# Nanobody mutations against a Paenibacillus DUF1871 protein

The target was a DUF1871 family protein from an unclassified Paenibacillus.

Target sequence, possibly a single domain of the protein: MNISYDKVEDVINKWDPINLFPLFPPDEYKKEIDFIANFTKKSNDTKEIANYIYVIFTEHFGETVFDKDRDECLTIANSLLE

Starting nanobody, numbered sequentially along the chain: QVQLVESGGGSVQAGGSLRLSCAASGYIYSILYMAWFRQAPGKGDERVAVIYRGSSNPNYADSVKGRFTISQDNAKNTVYLQMNSLKPEDTALYYCASRRRLSKGEYEYNWGQGTQVTVSS

All structures and binding outcomes here came from computational prediction, and none was measured.

1. Y109E, in CDR3, ranked better than the starting design. The binder's Tyr109 had packed against Leu23 in a target loop, whereas the glutamate only grazed it, and the binder's Arg99 stopped packing on the target's Asn19. These losses do not explain the gain, but they suggest that the ring was dispensable. This mutant became the template, the design on which further mutations were made.

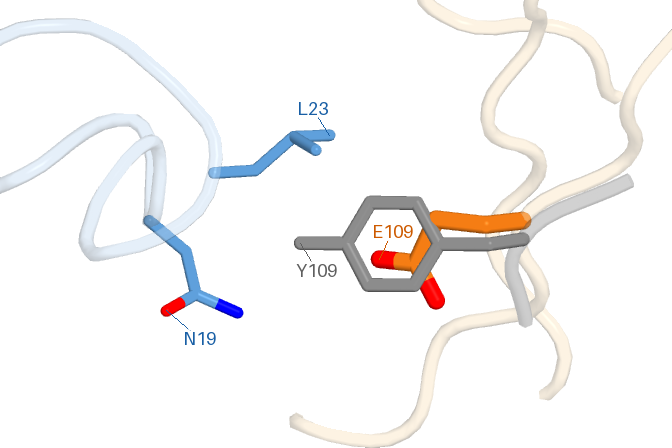
Y109E near the target's Asn19 and Leu23, with the old side chain in gray, the new one in orange and target residues in blue. Here and below, any dashes link polar atoms that lie close in one sampled model; the text goes by what most predictions agree on, which may be fewer bonds.

2. P58T, in CDR2, came out ahead in the prediction and was carried forward. Proline and threonine made the same backbone hydrogen bond to the target's Lys31, so the differences lay elsewhere. The binder's Asn57 traded packing on the target's His60 for a hydrogen bond to its backbone, and binder Leu32 took over from Tyr52 against target Val65. Removing proline's rigid ring may have let CDR2 settle more comfortably.

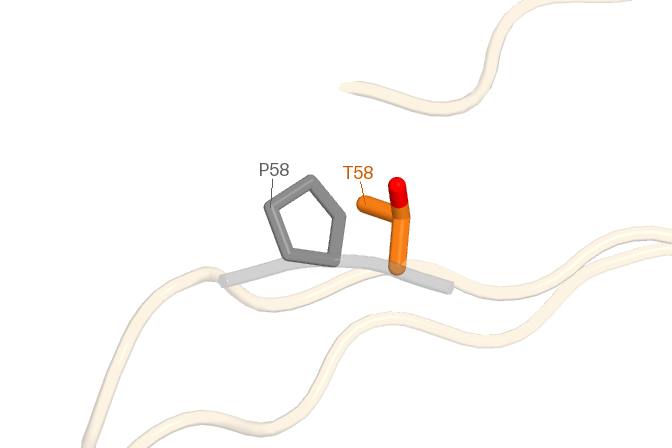
P58T, with no target residue close enough to be drawn.

3. Y107I, in CDR3, scored below the template and was not kept. Isoleucine packed on the target's Asn19, as tyrosine had. The binder's Tyr33 gained a hydrogen bond to the backbone of that asparagine, while framework residue Arg47 lost its packing on the target's Pro25. This mixed exchange gave no clear reason for the drop.

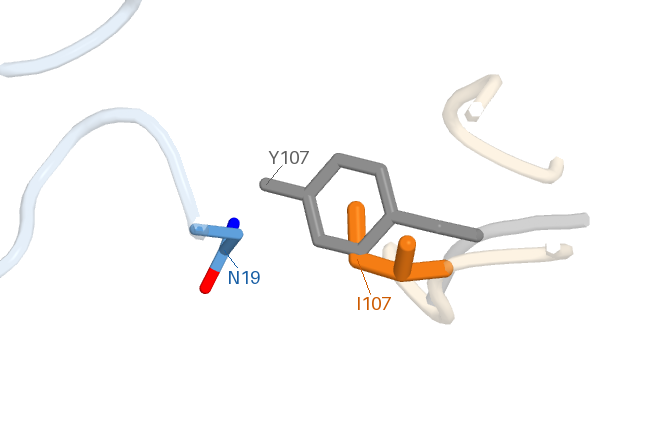
Y107I beside the target's Asn19.

4. Y33F/Y52F ranked about level with the template, which stayed in place. Each mutation removed a hydroxyl and kept the ring. In CDR1, Phe33 still packed on the target's Leu20 and Phe24. In CDR2, Phe52 still packed on the target's Leu20 and Phe61, but could not make tyrosine's hydrogen bond to Glu28. The rings appeared to do most of the work on this hydrophobic surface.

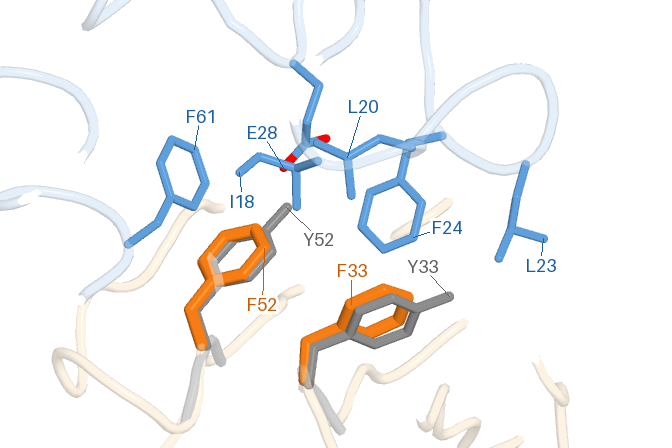
Y33F and Y52F among the target's Ile18, Leu20, Leu23, Phe24, Glu28 and Phe61.

5. Y52L ranked far worse and was dropped. The binder's Tyr52 had lain against the target's Leu20 and Phe61 while hydrogen bonding to Glu28. With leucine, the prediction could not place the nanobody reliably, so there were no new contacts to compare. Since phenylalanine had been tolerated, the missing hydroxyl was an unlikely cause. More probably, a short, branched side chain could not replace a broad, flat ring.

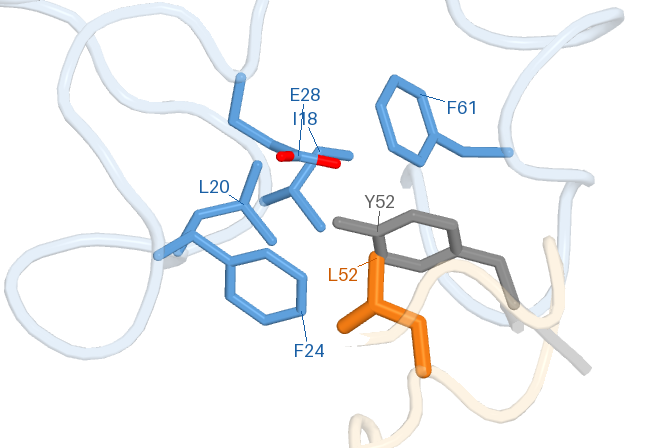
Y52L with the target's Ile18, Leu20, Phe24, Glu28 and Phe61.

6. With A35L/G54E, the modelled interaction became much weaker, and the template was unchanged. In CDR1, Leu35 packed on the target's Phe24, which alanine had only brushed. In CDR2, Gly54 had skimmed the target loop around Gly62, and the glutamate now hydrogen bonded to Thr64 and the loop's backbone, but brought its charge close to the target's Glu63. Meanwhile, binder Phe37 lost target Phe24, and binder Tyr52 lost target Leu20 and Glu28. Crowding or repulsion could have been responsible, and neither mutation could be singled out.

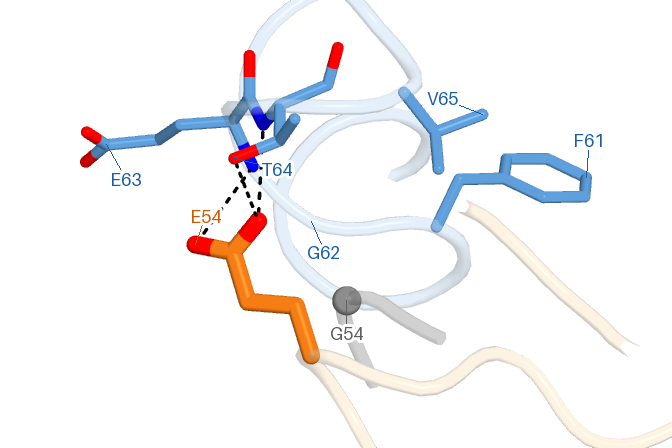
G54E beside the target's Phe61, Gly62, Glu63, Thr64 and Val65.

7. S55D/N59R, both in CDR2, came out behind in the prediction and was set aside. The binder's Ser55 had hydrogen bonded to the backbone of the target's His60 and packed on Phe61, and aspartate kept neither contact. The binder's Asn59 had hydrogen bonded to the target's Glu28 and Lys31. Arginine kept a bond to the Glu28 backbone, packed on Phe61 and formed a salt bridge with Glu32, but also approached the positive Lys31. The new bridge apparently did not repay what the pair gave up.

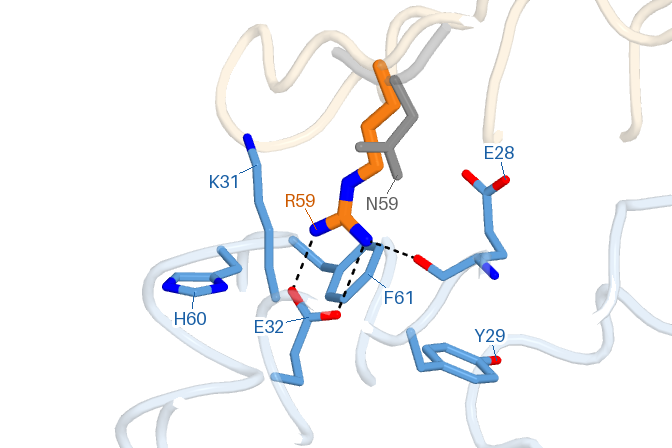
N59R among the target's Glu28, Lys31, Glu32, His60 and Phe61.

8. R53T/Y107I ranked higher and became the template. In CDR2, Arg53 had lacked any stable contact, and threonine only brushed the target's Val65. Ile107 kept the packing on the target's Asn19. The binder's Tyr33 gained packing on target Ile18 and a hydrogen bond to the Asn19 backbone, and binder Ala35 now packed on target Phe24, though binder Asn59 lost some hydrogen bonding. Y107I alone had ranked worse on the same template, so R53T made the difference, at least alongside Ile107. Shedding a long, unpaired charge may have helped the neighboring residues seat.

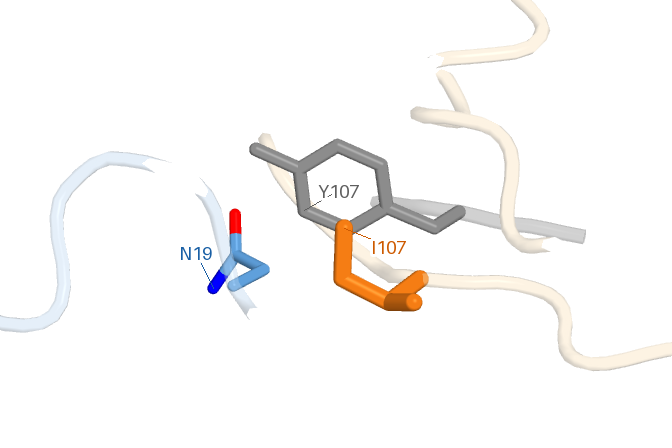
Y107I, from the R53T/Y107I mutant, beside the target's Asn19.

9. I107H/E109L, both in CDR3, scored far below the template and was discarded. His107 kept the packing on the target's Asn19 and added a hydrogen bond to it, and Leu109 packed on the target's Leu23, which glutamate had hardly reached. However, the binder's Tyr33 and Tyr52 both lost the target's Ile18, and Tyr33 lost its bond to the Asn19 backbone. The local gains may have come at the expense of the central rings, though the blame could not be divided between the mutations.

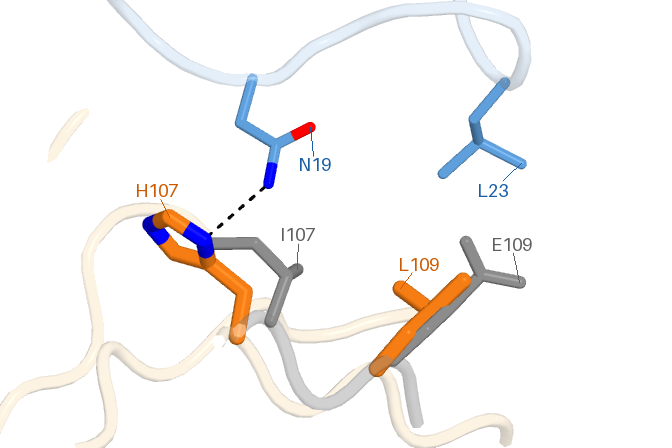
I107H and E109L with the target's Asn19 and Leu23.

10. Y33L/R101Q ranked much lower and was not retained. Tyr33 had packed on the target's Ile18, Leu20 and Phe24 and bonded to the Asn19 backbone, but leucine reached only Phe24. In CDR3, Arg101 had formed a salt bridge with the target's Asp67 and a hydrogen bond to the Val65 backbone, whereas the shorter, neutral glutamine found no lasting partner. Either the lost ring or the lost charge could account for the result.

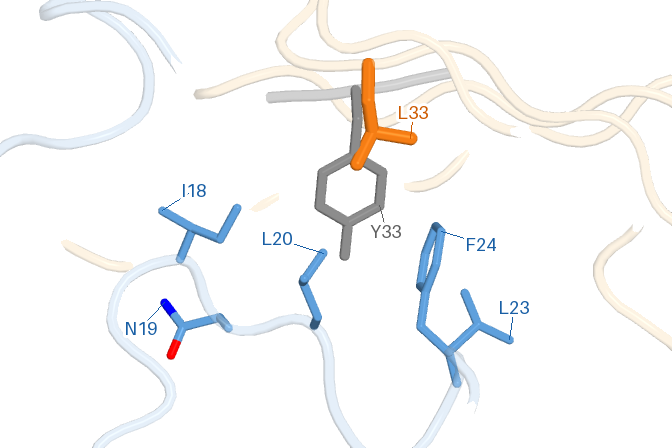
Y33L with the target's Ile18, Asn19, Leu20, Leu23 and Phe24.

11. T53D/G54P fell far behind in the prediction, leaving the template as it was. Asp53 grazed the target's Phe61 where threonine had grazed Val65, and Pro54 packed on the target's Phe61 and Gly62, which glycine had only skimmed. The pose shifted, and binder Tyr33 lost target Ile18 and Asn19 while binder Ala35 lost target Phe24. Proline restricts the backbone far more than glycine and may have reshaped CDR2, although the aspartate could also have contributed.

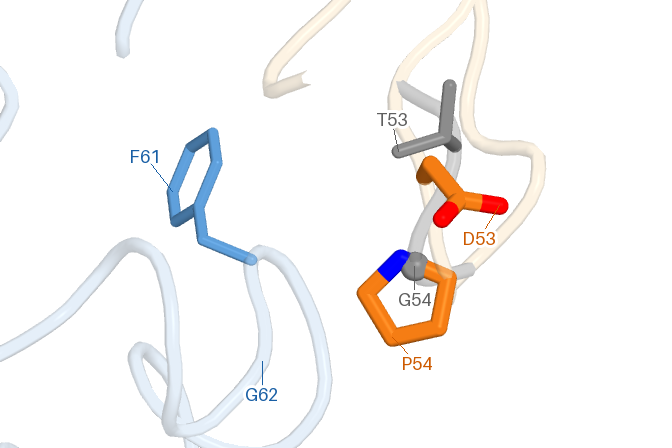
T53D and G54P near the target's Phe61 and Gly62, with the old binder laid onto the new pose.

12. G54D ranked far worse and was dropped. Unlike glycine, aspartate packed on the target's Gly62, Thr64 and Val65, and it hydrogen bonded to Thr64 and to the backbone of Glu63 and Thr64. No contacts were lost elsewhere, so the contacts alone did not explain the outcome. Possible costs included pulling a charge out of water near an acidic loop and straining a turn that suited glycine.

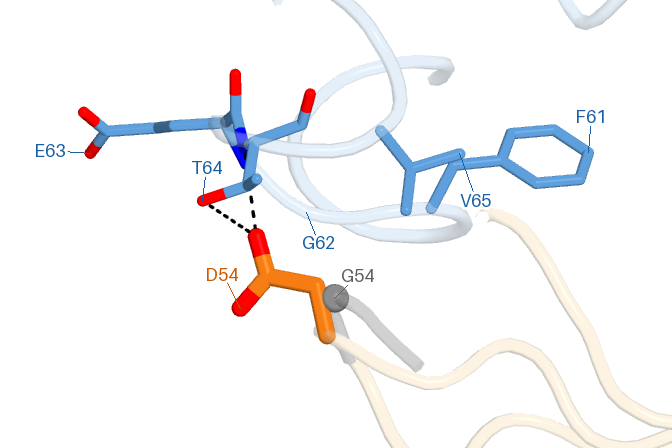
G54D against the target's Phe61, Gly62, Glu63, Thr64 and Val65.

13. N59S weakened the modelled interaction, so the binder's Asn59 stayed. Both side chains hydrogen bonded to Glu28 on a target helix, and nothing else changed to reveal a cause. Asparagine's amide may simply have had a better reach and geometry for this site than serine's short hydroxyl.

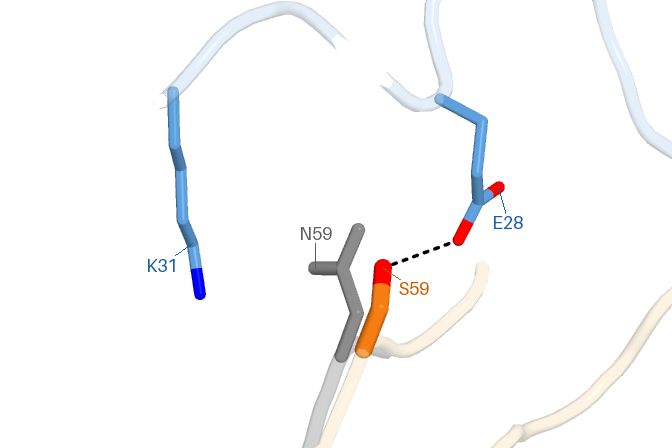
N59S near the target's Glu28 and Lys31.

14. S55L scored far below the template and was set aside. Leucine packed on the target's Glu59, Phe61 and Gly62 but lost serine's hydrogen bond to the His60 backbone. Further away, binder Tyr33 lost target Ile18 and binder Phe37 lost target Phe24. The aspartate in mutant 7 had also lost the His60 bond, which suggested that this spot at the end of a target helix suited a small hydrogen bond donor.

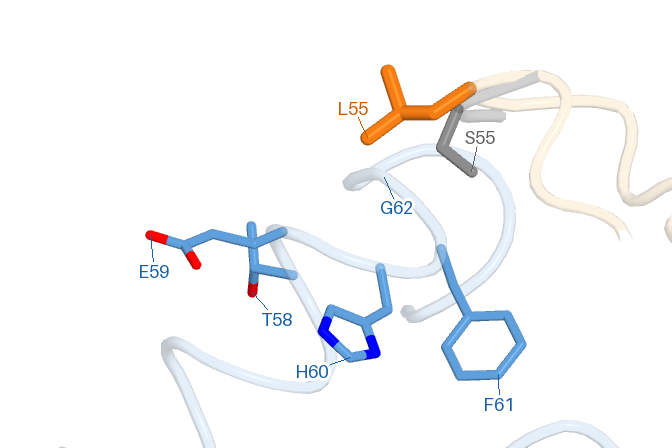
S55L beside the target's Thr58, Glu59, His60, Phe61 and Gly62.

15. G54S ranked lower and was not kept. Serine packed on the target's Gly62 and Val65, which glycine had only brushed. The binder's Arg101 gained a hydrogen bond to the target's Thr64 backbone, but binder Phe37 came off target Phe24. The penalty was milder than with aspartate, yet even this small, neutral residue carried one. Charge was therefore probably not the whole problem, and limited room or a need for glycine's backbone freedom would fit all the replacements tried so far.

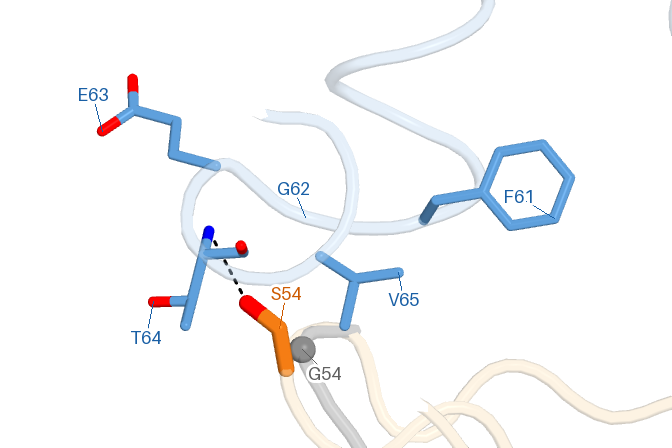
G54S next to the target's Phe61, Gly62, Glu63, Thr64 and Val65.

16. Y52W came out far behind in the prediction, and the template remained. Tryptophan kept tyrosine's packing on the target's Leu20 and Phe61, but exchanged Ile18 for Phe24. The binder's Tyr33 also lost the target's Ile18 and Asn19, and binder Ala35 lost target Phe24. The fused rings seemed too bulky to fit without displacing their neighbors.

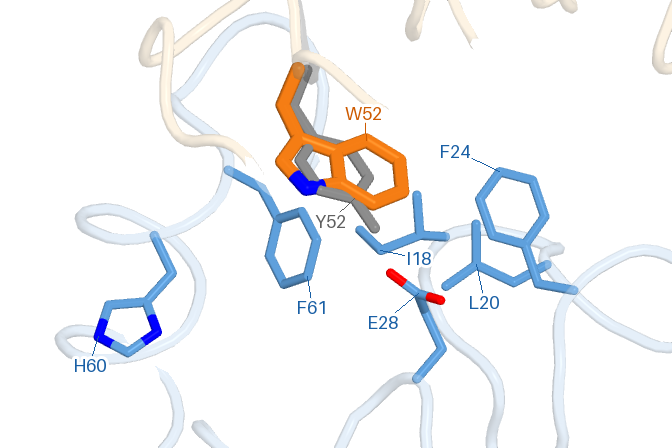
Y52W among the target's Ile18, Leu20, Phe24, Glu28, His60 and Phe61.

17. Y33F/Y52F, made this time on the template from mutant 8, ranked better and was carried forward. Phe33 kept the target's Leu20 and Phe24 and gained Leu23, giving up Ile18 and the Asn19 backbone bond. Phe52 kept the target's Ile18, Leu20 and Phe61. The binder's Arg101 added hydrogen bonds to target Asn19 and the Pro17 backbone, and binder Asn59 regained target Lys31. Unlike in mutant 4, Tyr52 had no bond to the target's Glu28 to lose, which may be why the same pair now helped.

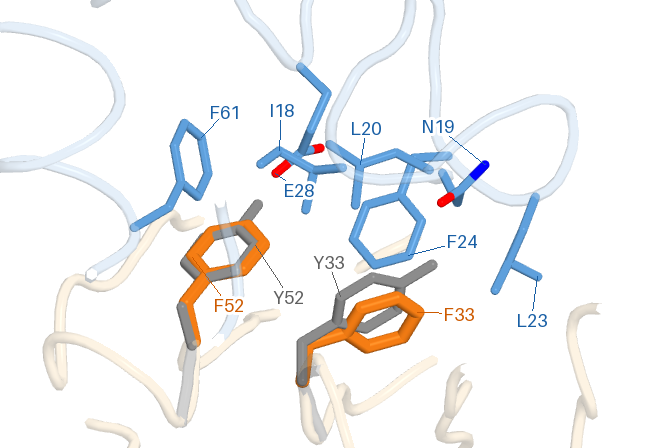
Y33F and Y52F with the target's Ile18, Asn19, Leu20, Leu23, Phe24, Glu28 and Phe61.

18. F33W made the modelled interaction far weaker and was discarded. Tryptophan packed on the target's Leu20, Leu23 and Phe24, just as phenylalanine had. The binder's Ser55 gained a backbone hydrogen bond with target Phe61, but binder Arg101 lost its bonds to target Pro17 and Asn19. The larger side chain found no new partner and may have nudged CDR3 away from that loop.

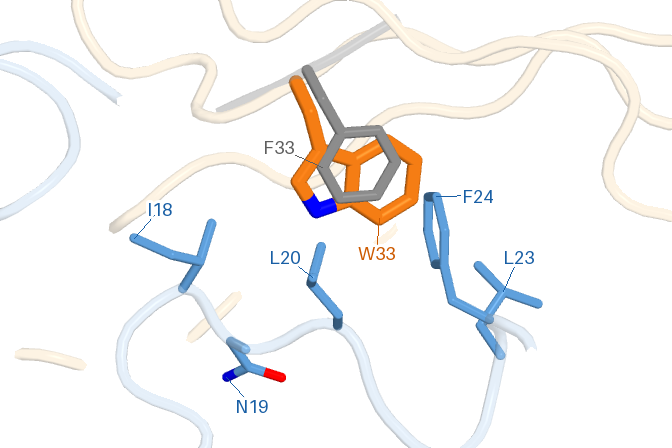
F33W beside the target's Ile18, Asn19, Leu20, Leu23 and Phe24.

19. F52L ranked far below the template and was dropped. Phe52 had packed on the target's Ile18, Leu20 and Phe61, and with leucine the prediction again failed to settle on a trustworthy binding position. This time no hydroxyl was involved, which strengthened the inference that the site needed the ring's shape as well as its hydrophobicity.

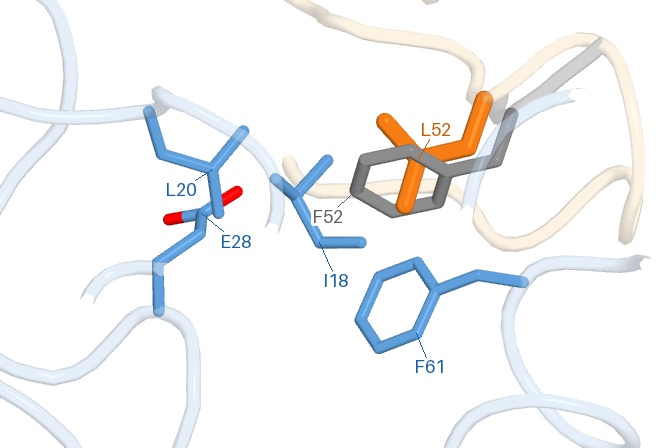
F52L with the target's Ile18, Leu20, Glu28 and Phe61.

The best design was mutant 17, which carried Y33F/Y52F/R53T/P58T/Y107I/Y109E. It ranked far above the starting nanobody, and its interface was predicted with confidence.

Final sequence: QVQLVESGGGSVQAGGSLRLSCAASGYIYSILFMAWFRQAPGKGDERVAVIFTGSSNTNYADSVKGRFTISQDNAKNTVYLQMNSLKPEDTALYYCASRRRLSKGEIEENWGQGTQVTVSS

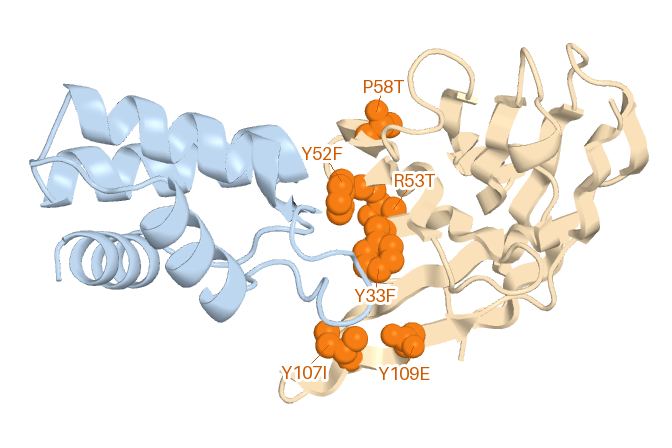
The whole final complex, with the target in pale blue, the binder in pale orange and the side chains that differ from the start as orange spheres.

For this target, the predictions favored a closely fitted cover over the hydrophobic patch of Ile18, Leu20, Leu23, Phe24 and Phe61. Binder positions 33 and 52 were central to it and did best with single aromatic rings, ultimately a pair of phenylalanines. The binder's Ala35, Phe37, Val50 and Trp111 completed the packing on the target's Leu23 and Phe24.

Around that patch, the favored design matched polar groups to specific partners. Binder Ser55 and Asn57 bonded to the backbone of target His60, and binder Asn59 to target Glu28 and Lys31. The binder's Arg47 and Arg101 paired with the target's Glu28 and Asp67, while binder Arg99 held the target backbone at Asn19 and Phe21. Glycine was preferred at binder position 54, threonine at 58 and glutamate at 109, and Ile107 helped only in combination with Thr53.

The predictions argued against leucine or tryptophan at binder positions 33 and 52, although Leu33 was only tried in a double mutant. They also disfavored every tested replacement of the binder's Gly54, Ser55 and Asn59. Extra contacts at a mutated residue were a poor guide, and often came with lost packing on the target's Ile18 or Phe24.